# Fitting a helical minibinder to a phasin domain protein

A lone methionine, with its long, flexible, sulfur-bearing side chain, sits among the helices of the site explored here. The target was a bacterial phasin domain-containing protein, and its partner was a 65-residue minibinder.

Target sequence: MKDWTSSRERYLREPVSNRLGELAANLARIKSFSRNDLNCDAVASLIEESKFFIEWTAMDAGIDRAAELVEMQVQLARWQLSWKSISADYSQRMKVAEQAKAWSDIVLEMSGLLSEPVPRHSRG

Starting binder: MKTKEEEAQEAIRELREILKKNPEIKEILKPAFNILRQFFSEEGAYDKAKRLVDSILEFIKRNLK

The two are predicted to dock like this:
């Protein structure tokens, strides 16, 4: 049984924008790692981790965004259940990978990170 | 006539019973189930909760074939 307690504590210390950014990064890694079928176990872990990121953040993103994120979470669960079969079929694996990247772009937009000002440099 | 809340509550009870019988599926869907329960605490979220439950039930039925 995997223990997510430490990961959850670390993740929840971040503001919602950063948490969504980490989810978007995970979804993008699903596409990147899916190019090589030897990464089947690694991608399965990314899928599972992404479900937990959604569980830990969705309600903090507002109810409309939460509903959209949970729809992704259900589809991730569908993939997880069948992942060995999906990953063995190049065509199916790449459809999942492209969907995950499309979700990554959506989640990154939700995060607001692309439109944030650069806060680290003081002007005065 | 059933309310939206009563329909959603019945659907989630049905889902709970099916997940109890299917522990592999239960483990995979537990994160979604946890968020789904929070929708029942939000006004206006019962339709979203019902839709999500129905999607999960269809998924489970497809996997039981």
């Amino acid at each position: 049984m995997k223990d997510w307690t430490s990961s959850r504590e670390r993740y929840l210390r971040e503001p919602v924008s950063n948490r969504l950014g980490e989810l978007a990064a995970n979804l993008a890694r699903i596409k990147s790692f899916s190019r090589n079928d030897l990464n089947c176990d690694a991608v399965a872990s990314l899928i599972e981790e992404s479900k937990f990121f959604i569980e830990w953040t969705a309600m903090d993103a507002g109810i409309d965004r939460a509903a959209e994120l949970v729809e992704m979470q259900v589809q991730l669960a569908r993939w997880q259940l069948s992942w060995k079969s999906i990953s063995a079929d190049y065509s199916q694996r790449m459809k999942v990978a492209e969907q995950a990247k499309a979700w990554s772009d959506i989640v990154l937009e939700m995060s607001g990170l692309l439109s944030e000002p650069v806060p680290r440099h003081s002007r005065g | 006539m059933k309310t939206k809340e009563e329909e959603a509550q019945e659907a989630i009870r049905e889902l709970r019973e099916i997940l109890k019988k299917n522990p592999e599926i239960k483990e995979i869907l537990k994160p979604a189930f946890n968020i789904l329960r929070q929708f029942f605490s939000e006004e206006g979220a019962y339709d979203k909760a019902k839709r999500l439950v129905d999607s999960i039930l269809e998924f489970i039925k497809r996997n039981l074939k």

Nothing was tested at the bench: all structures and effects on binding were computed. Each design was built from the best one so far, called the working design, and compared with it. The starting binder could not be placed reliably on the target.

## 1. Phe39His

This mutation put a smaller, more polar ring in the binder's second helix, where the contacts of Phe39 were unknown. The variant's predicted engagement with the target faded. It had no dependable pose either, so a loss of hydrophobic surface was only a possible cause.

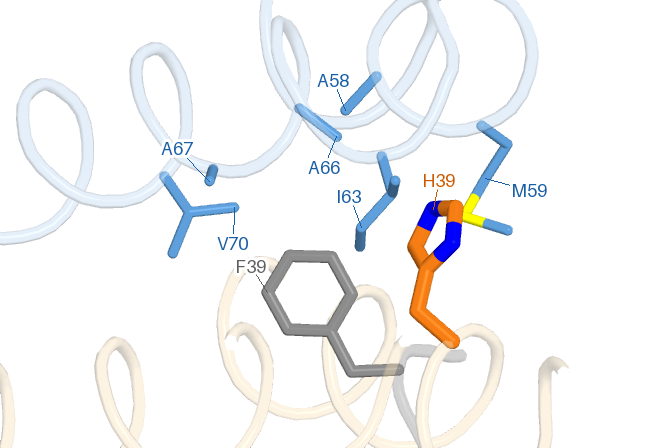
Phe39His near target Met59, Ile63 and Val70, with the old side chain gray, the new one orange and target residues blue. In every panel, a dashed line is a polar contact in that particular model; a bond that most other predictions lack is treated as absent in the text.

## 2. Ala45Lys

Ala45, in the binder's third helix and without known partners, became a long, positively charged lysine. This appeared to leave predicted affinity lower. The variant's placement was uncertain, and no contacts could explain the decline.

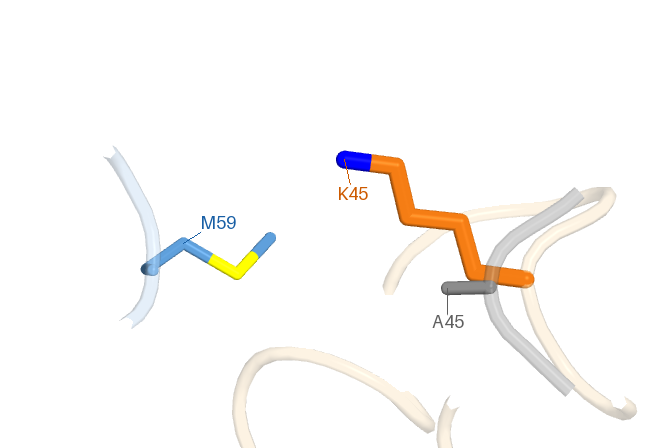
Ala45Lys near target Met59, with the old binder laid onto the new pose.

## 3. Asn34Phe

An aromatic ring replaced polar Asn34 in the binder's second helix, another residue whose contacts were unresolved. The variant was predicted to bind worse. The added hydrophobic surface brought no settled pose, leaving the reason open.

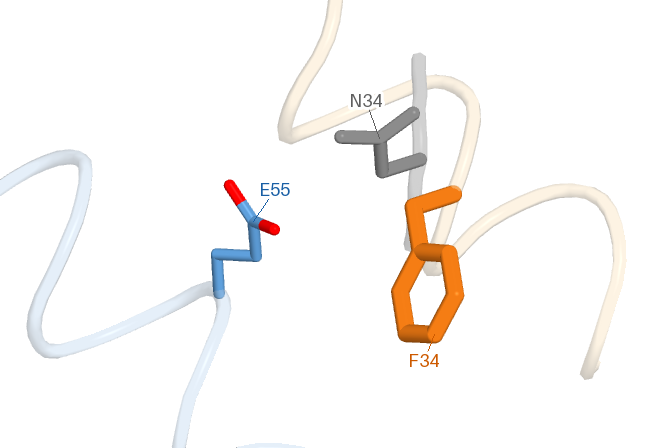
Asn34Phe beside target Glu55.

## 4. Leu29Asn + Phe39His

Two hydrophobic residues of the binder's second helix, neither with established contacts, became more polar. Carrying both mutations, the binder was expected to bind worse than the working design. Its position remained unclear. Phe39His had already been unfavorable alone, so the decline could not be pinned on Leu29Asn.

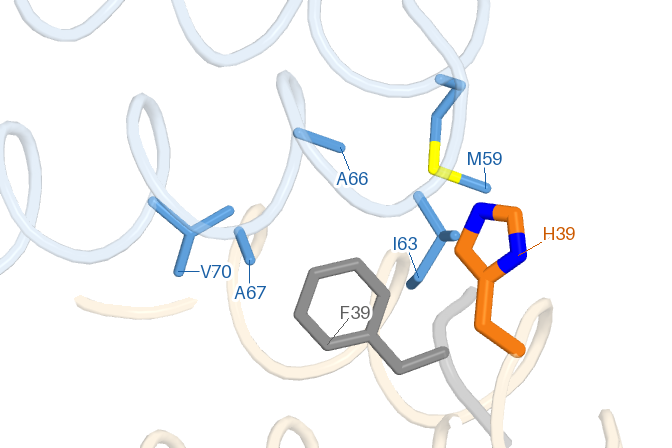
Phe39His, one of the paired mutations, near target Met59, Ile63 and Val70.

## 5. Phe59Ile

In the binder's third helix, Phe59, with no defined partners, gave way to a smaller, branched isoleucine. Modelled engagement with the target intensified, and this became the working design.

The binder now took up a credible position, with its Ile59 resting against target Val74 and Arg78. Arginine has a hydrocarbon stem beneath its charged tip, and isoleucine may have fitted beside that stem and the valine more easily than a broad ring did.

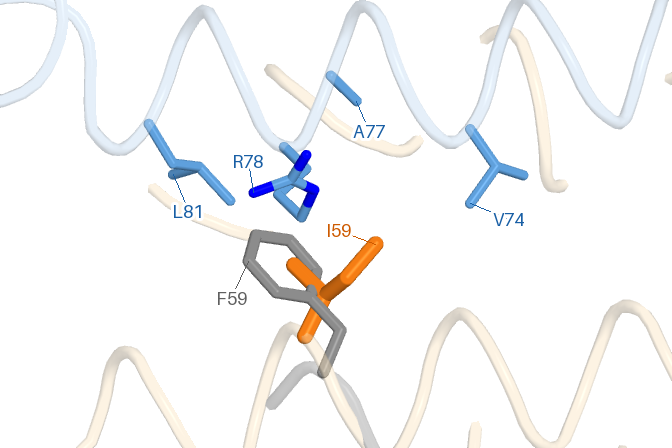
Phe59Ile among target Val74, Ala77, Arg78 and Leu81.

## 6. Ile28Asp + Ala45Val

Ile28, in the binder's second helix, lay against target Ala77, Gln80 and Leu81 and made a backbone hydrogen bond to target Lys51. Binder Ala45 only grazed target Ile63. Changing them to aspartate and valine appeared to leave predicted affinity far lower.

The defined pose disappeared. Burying a charge in a largely nonpolar patch is costly, which made Ile28Asp a plausible cause, but neither mutation was tried alone.

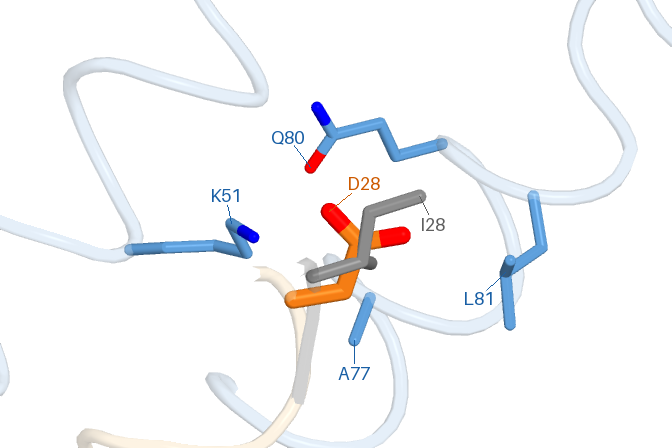
Ile28Asp near target Lys51, Ala77, Gln80 and Leu81, with the variant laid onto the earlier pose.

## 7. Ile35Tyr

Ile35 nestled against target Glu55, Met59 and Val70 from the binder's second helix. The tyrosine variant was predicted to bind much worse. It could no longer be positioned reliably, perhaps because the long, hydroxyl-tipped ring overfilled a space suited to a compact side chain.

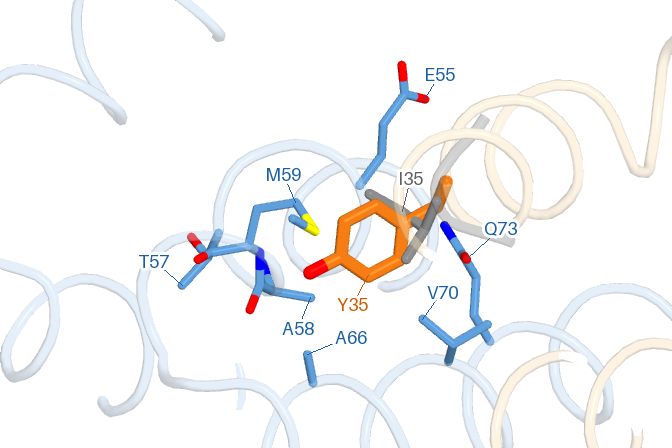
Ile35Tyr with target Glu55, Met59, Val70 and their neighbors.

## 8. Phe39Val

In the working design, binder Phe39 spread across target Met59, Ile63, Ala66 and Ala67. With valine there, the binder was expected to bind far worse. No trustworthy pose remained. Valine probably lacked the reach to cover this patch, and the earlier histidine result suggested that both size and nonpolar character mattered.

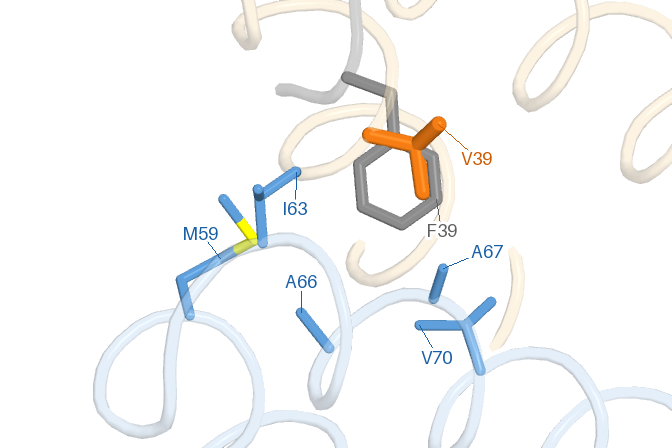
Phe39Val near target Met59, Ile63, Ala66 and Ala67, with the variant superimposed on the earlier pose.

## 9. Gln38Leu + Arg51Lys

Gln38, in the binder's second helix, leaned on target Met59, while Arg51, in its third, just brushed target Glu71. With leucine and lysine in their places, predicted engagement intensified greatly, and both mutations were carried forward.

Binder Leu38 met target Ala58 as well as Met59, and binder Lys51 formed a salt bridge with target Glu71. Elsewhere, binder Asn34, Phe39 and Ser55 picked up target Glu55, Val70 and Val74, respectively. Binder Ile35 and Phe39 let go of target Met59, and binder Ile56 of target Val74. Better nonpolar packing and the new charge pair could both have helped, but their shares could not be separated.

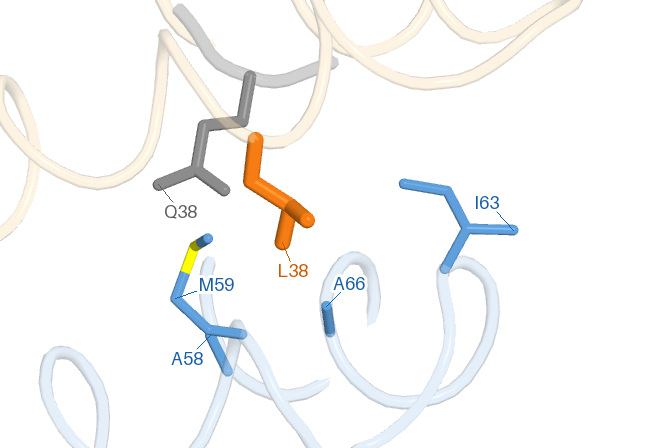
Gln38Leu beside target Ala58, Met59, Ile63 and Ala66.

## 10. Ser55Asn + Glu58Arg

Along the binder's third helix, Ser55 touched target Val74 and Glu58 made a salt bridge with target Arg78. The two mutations seemed to leave computed affinity much lower.

The binder lost its clear placement. Arginine may have been repelled by target Arg78, and asparagine may have crowded target Val74. Either or both could have been responsible.

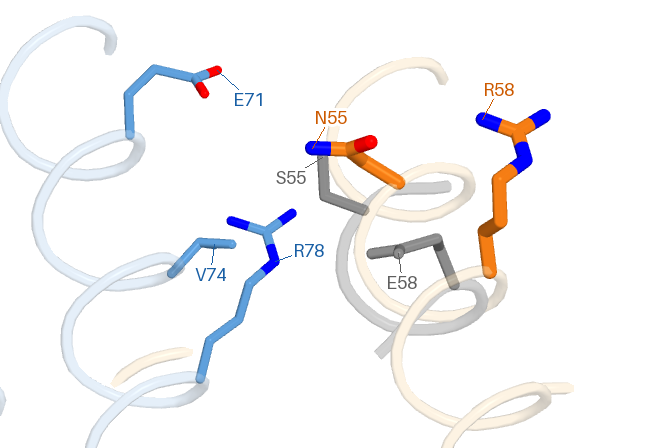
Ser55Asn + Glu58Arg near target Glu71, Val74 and Arg78, with the variant laid onto the earlier pose.

## 11. Ala45Pro

Ala45, early in the binder's third helix, now sat against target Ile63. The proline variant was predicted to bind far worse, and it found no convincing pose. Proline restricts the backbone and lacks an amide hydrogen, so it may have distorted this end of the helix.

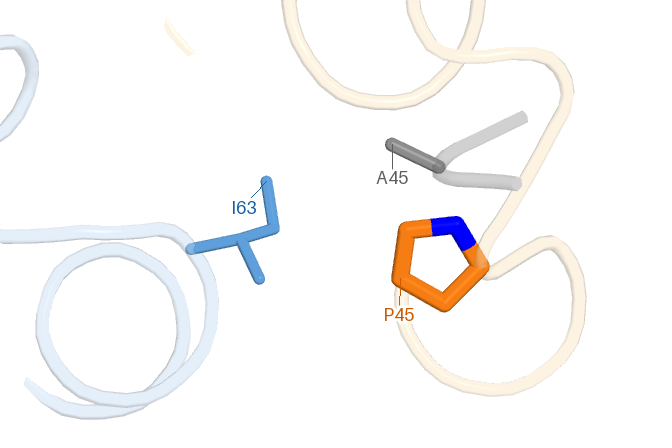
Ala45Pro next to target Ile63.

## 12. Leu36Ile

Leu36, in the binder's second helix, had no consistent contact with the target. Carrying its isomer isoleucine, the binder was expected to bind better than the working design, and the mutation was kept.

The new residue had no lasting contact here either, but its neighbors shifted. Binder Leu29 reached target Ala77, binder Ile35 regained target Met59, and binder Ala32 traded a backbone hydrogen bond to target Gln73 for packing against it. Binder Asn34 and Phe39 stopped packing against target Glu55 and Val70, respectively. The benefit was perhaps indirect, and the contacts did not clearly explain it.

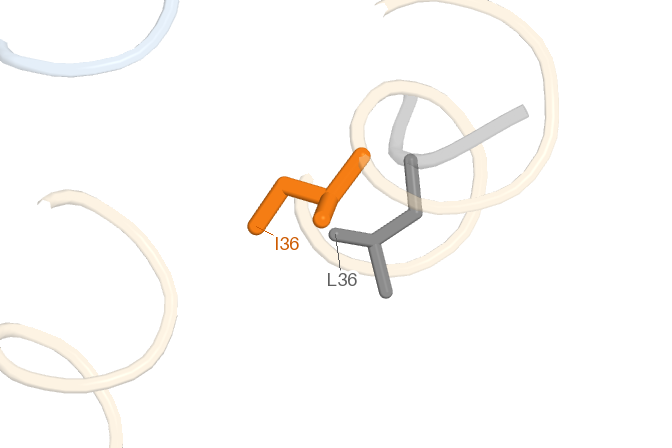
Leu36Ile, with no target residue close enough to be drawn.

## 13. Arg62Glu

Arg62, near the end of the binder's third helix, had no regular partner on the target. When its charge was reversed, modelled engagement intensified, and the variant became the working design.

Binder Glu62 formed a salt bridge with target Arg78. The mutation probably replaced an unfavorable pairing of positive charges with an attraction.

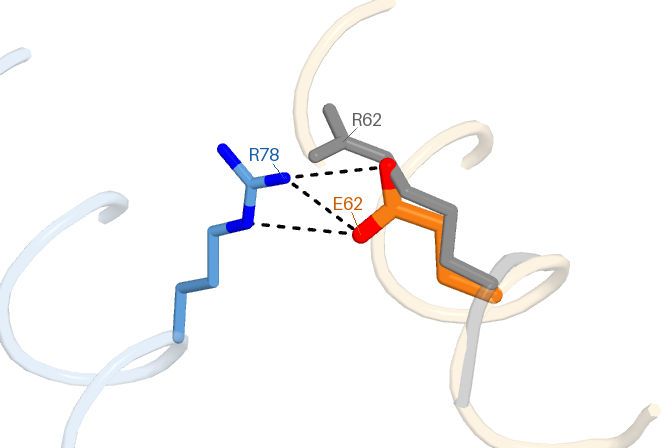
Arg62Glu beside target Arg78.

## 14. Glu27Leu

Glu27, in the binder's second helix, made only glancing contact with target Lys51. Leucine appeared to leave predicted affinity far lower.

Binder Leu27 touched target Met1. Binder Ile35 moved from target Met59 to Ile54 and Ala58, binder Leu29 lost target Ala77, and binder Ala32 went back from packing against target Gln73 to a backbone hydrogen bond. This rearrangement, or the removal of a negative charge near target Lys51, might have accounted for the loss.

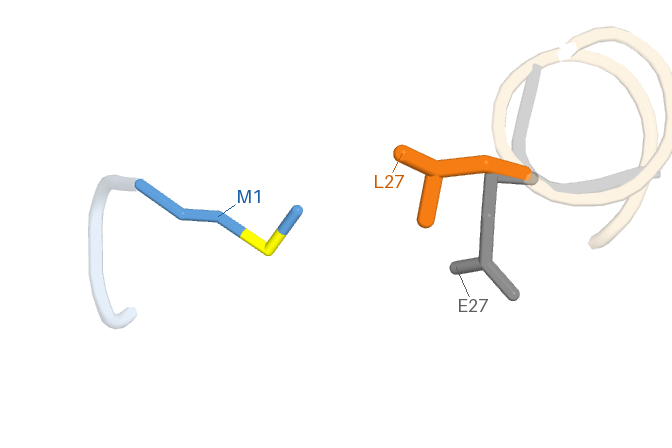
Glu27Leu near target Met1.

## 15. Ile59Trp

Binder Ile59, seated against target Val74 and Arg78, became a bulky tryptophan. This variant was predicted to bind worse.

The ring contacted target Arg78 and Leu81 but not Val74. Binder Glu24 gained contact with target Leu81 as binder Asn63 lost it, and the salt bridge from binder Glu62 to target Arg78 broke. Like the original phenylalanine, tryptophan seemed a poorer fit than a compact, branched side chain.

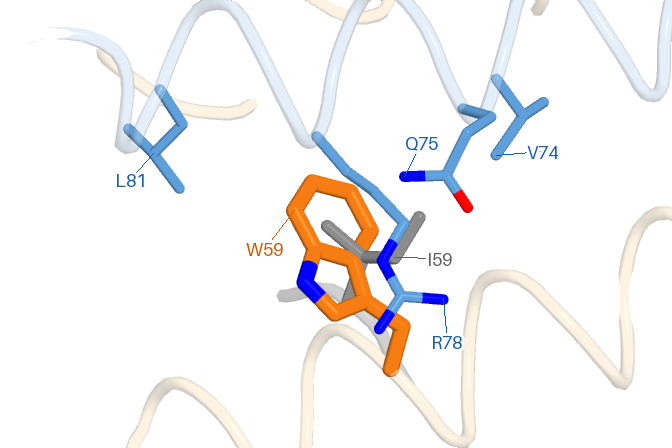
Ile59Trp among target Val74, Gln75, Arg78 and Leu81.

## 16. Asn63Phe

Asn63, at the end of the binder's third helix, rested on target Leu81. Carrying phenylalanine, the binder was expected to bind about as well as the working design, so the mutation was not kept. The ring met the same leucine, apparently gaining little from its extra hydrophobic surface.

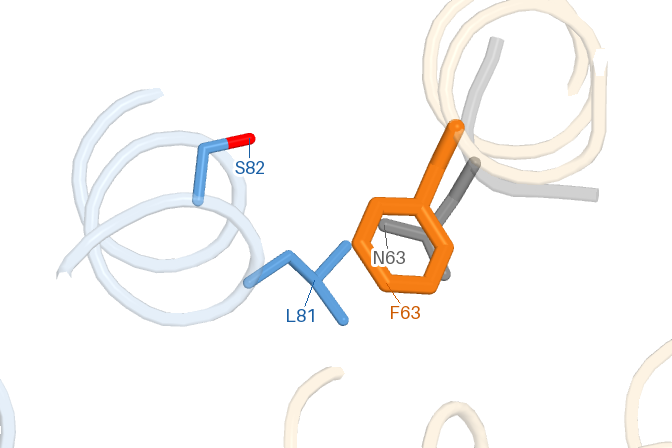
Asn63Phe beside target Leu81 and Ser82.

## What this target wants from a binder

The best overall was design 13, carrying Leu36Ile + Gln38Leu + Arg51Lys + Phe59Ile + Arg62Glu. It had a confidently modelled interface and was predicted to bind far better than the start.

Final binder: MKTKEEEAQEAIRELREILKKNPEIKEILKPAFNIIRLFFSEEGAYDKAKKLVDSILEIIKENLK

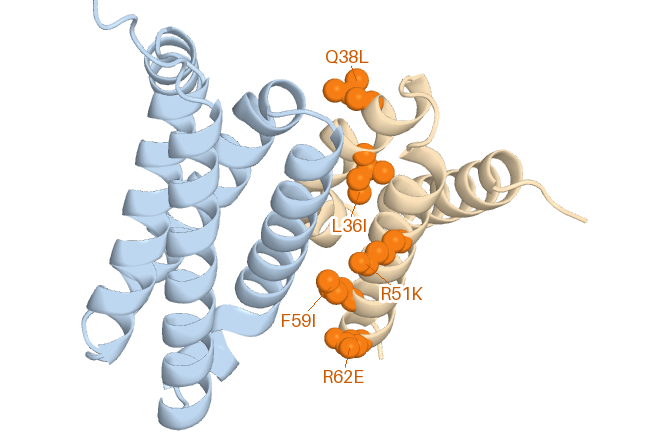
The whole final complex, with the target pale blue, the binder pale orange and side chains that differ from the start as orange spheres.

The predictions favored a hydrophobic face built from the binder's second and third helices. Binder Ile28 covered target Ala77, Gln80 and Leu81, while binder Ile35, Leu38 and Phe39 gathered around target Met59. Binder Leu52, Ile56 and Ile59 followed the target helix from Val70 to Arg78. Shape mattered: the preferred binder residues were compact isoleucines at 35 and 59, a large nonpolar ring at 39 and a small alanine at 45. Isoleucine was also favored at 36, where it touched target Val70 in the final complex.

Around that face, the favored design matched charges, pairing binder Lys48, Lys51 and Glu62 with target Asp64, Glu71 and Arg78, respectively. The predictions also supported keeping binder Glu27 and, less certainly, Ser55 and Glu58, which were only changed together.

They argued against aromatic bulk at binder positions 35 and 59, a smaller or more polar residue at 39, lysine or proline at 45, and probably a charge at 28 or a positive side chain facing target Arg78.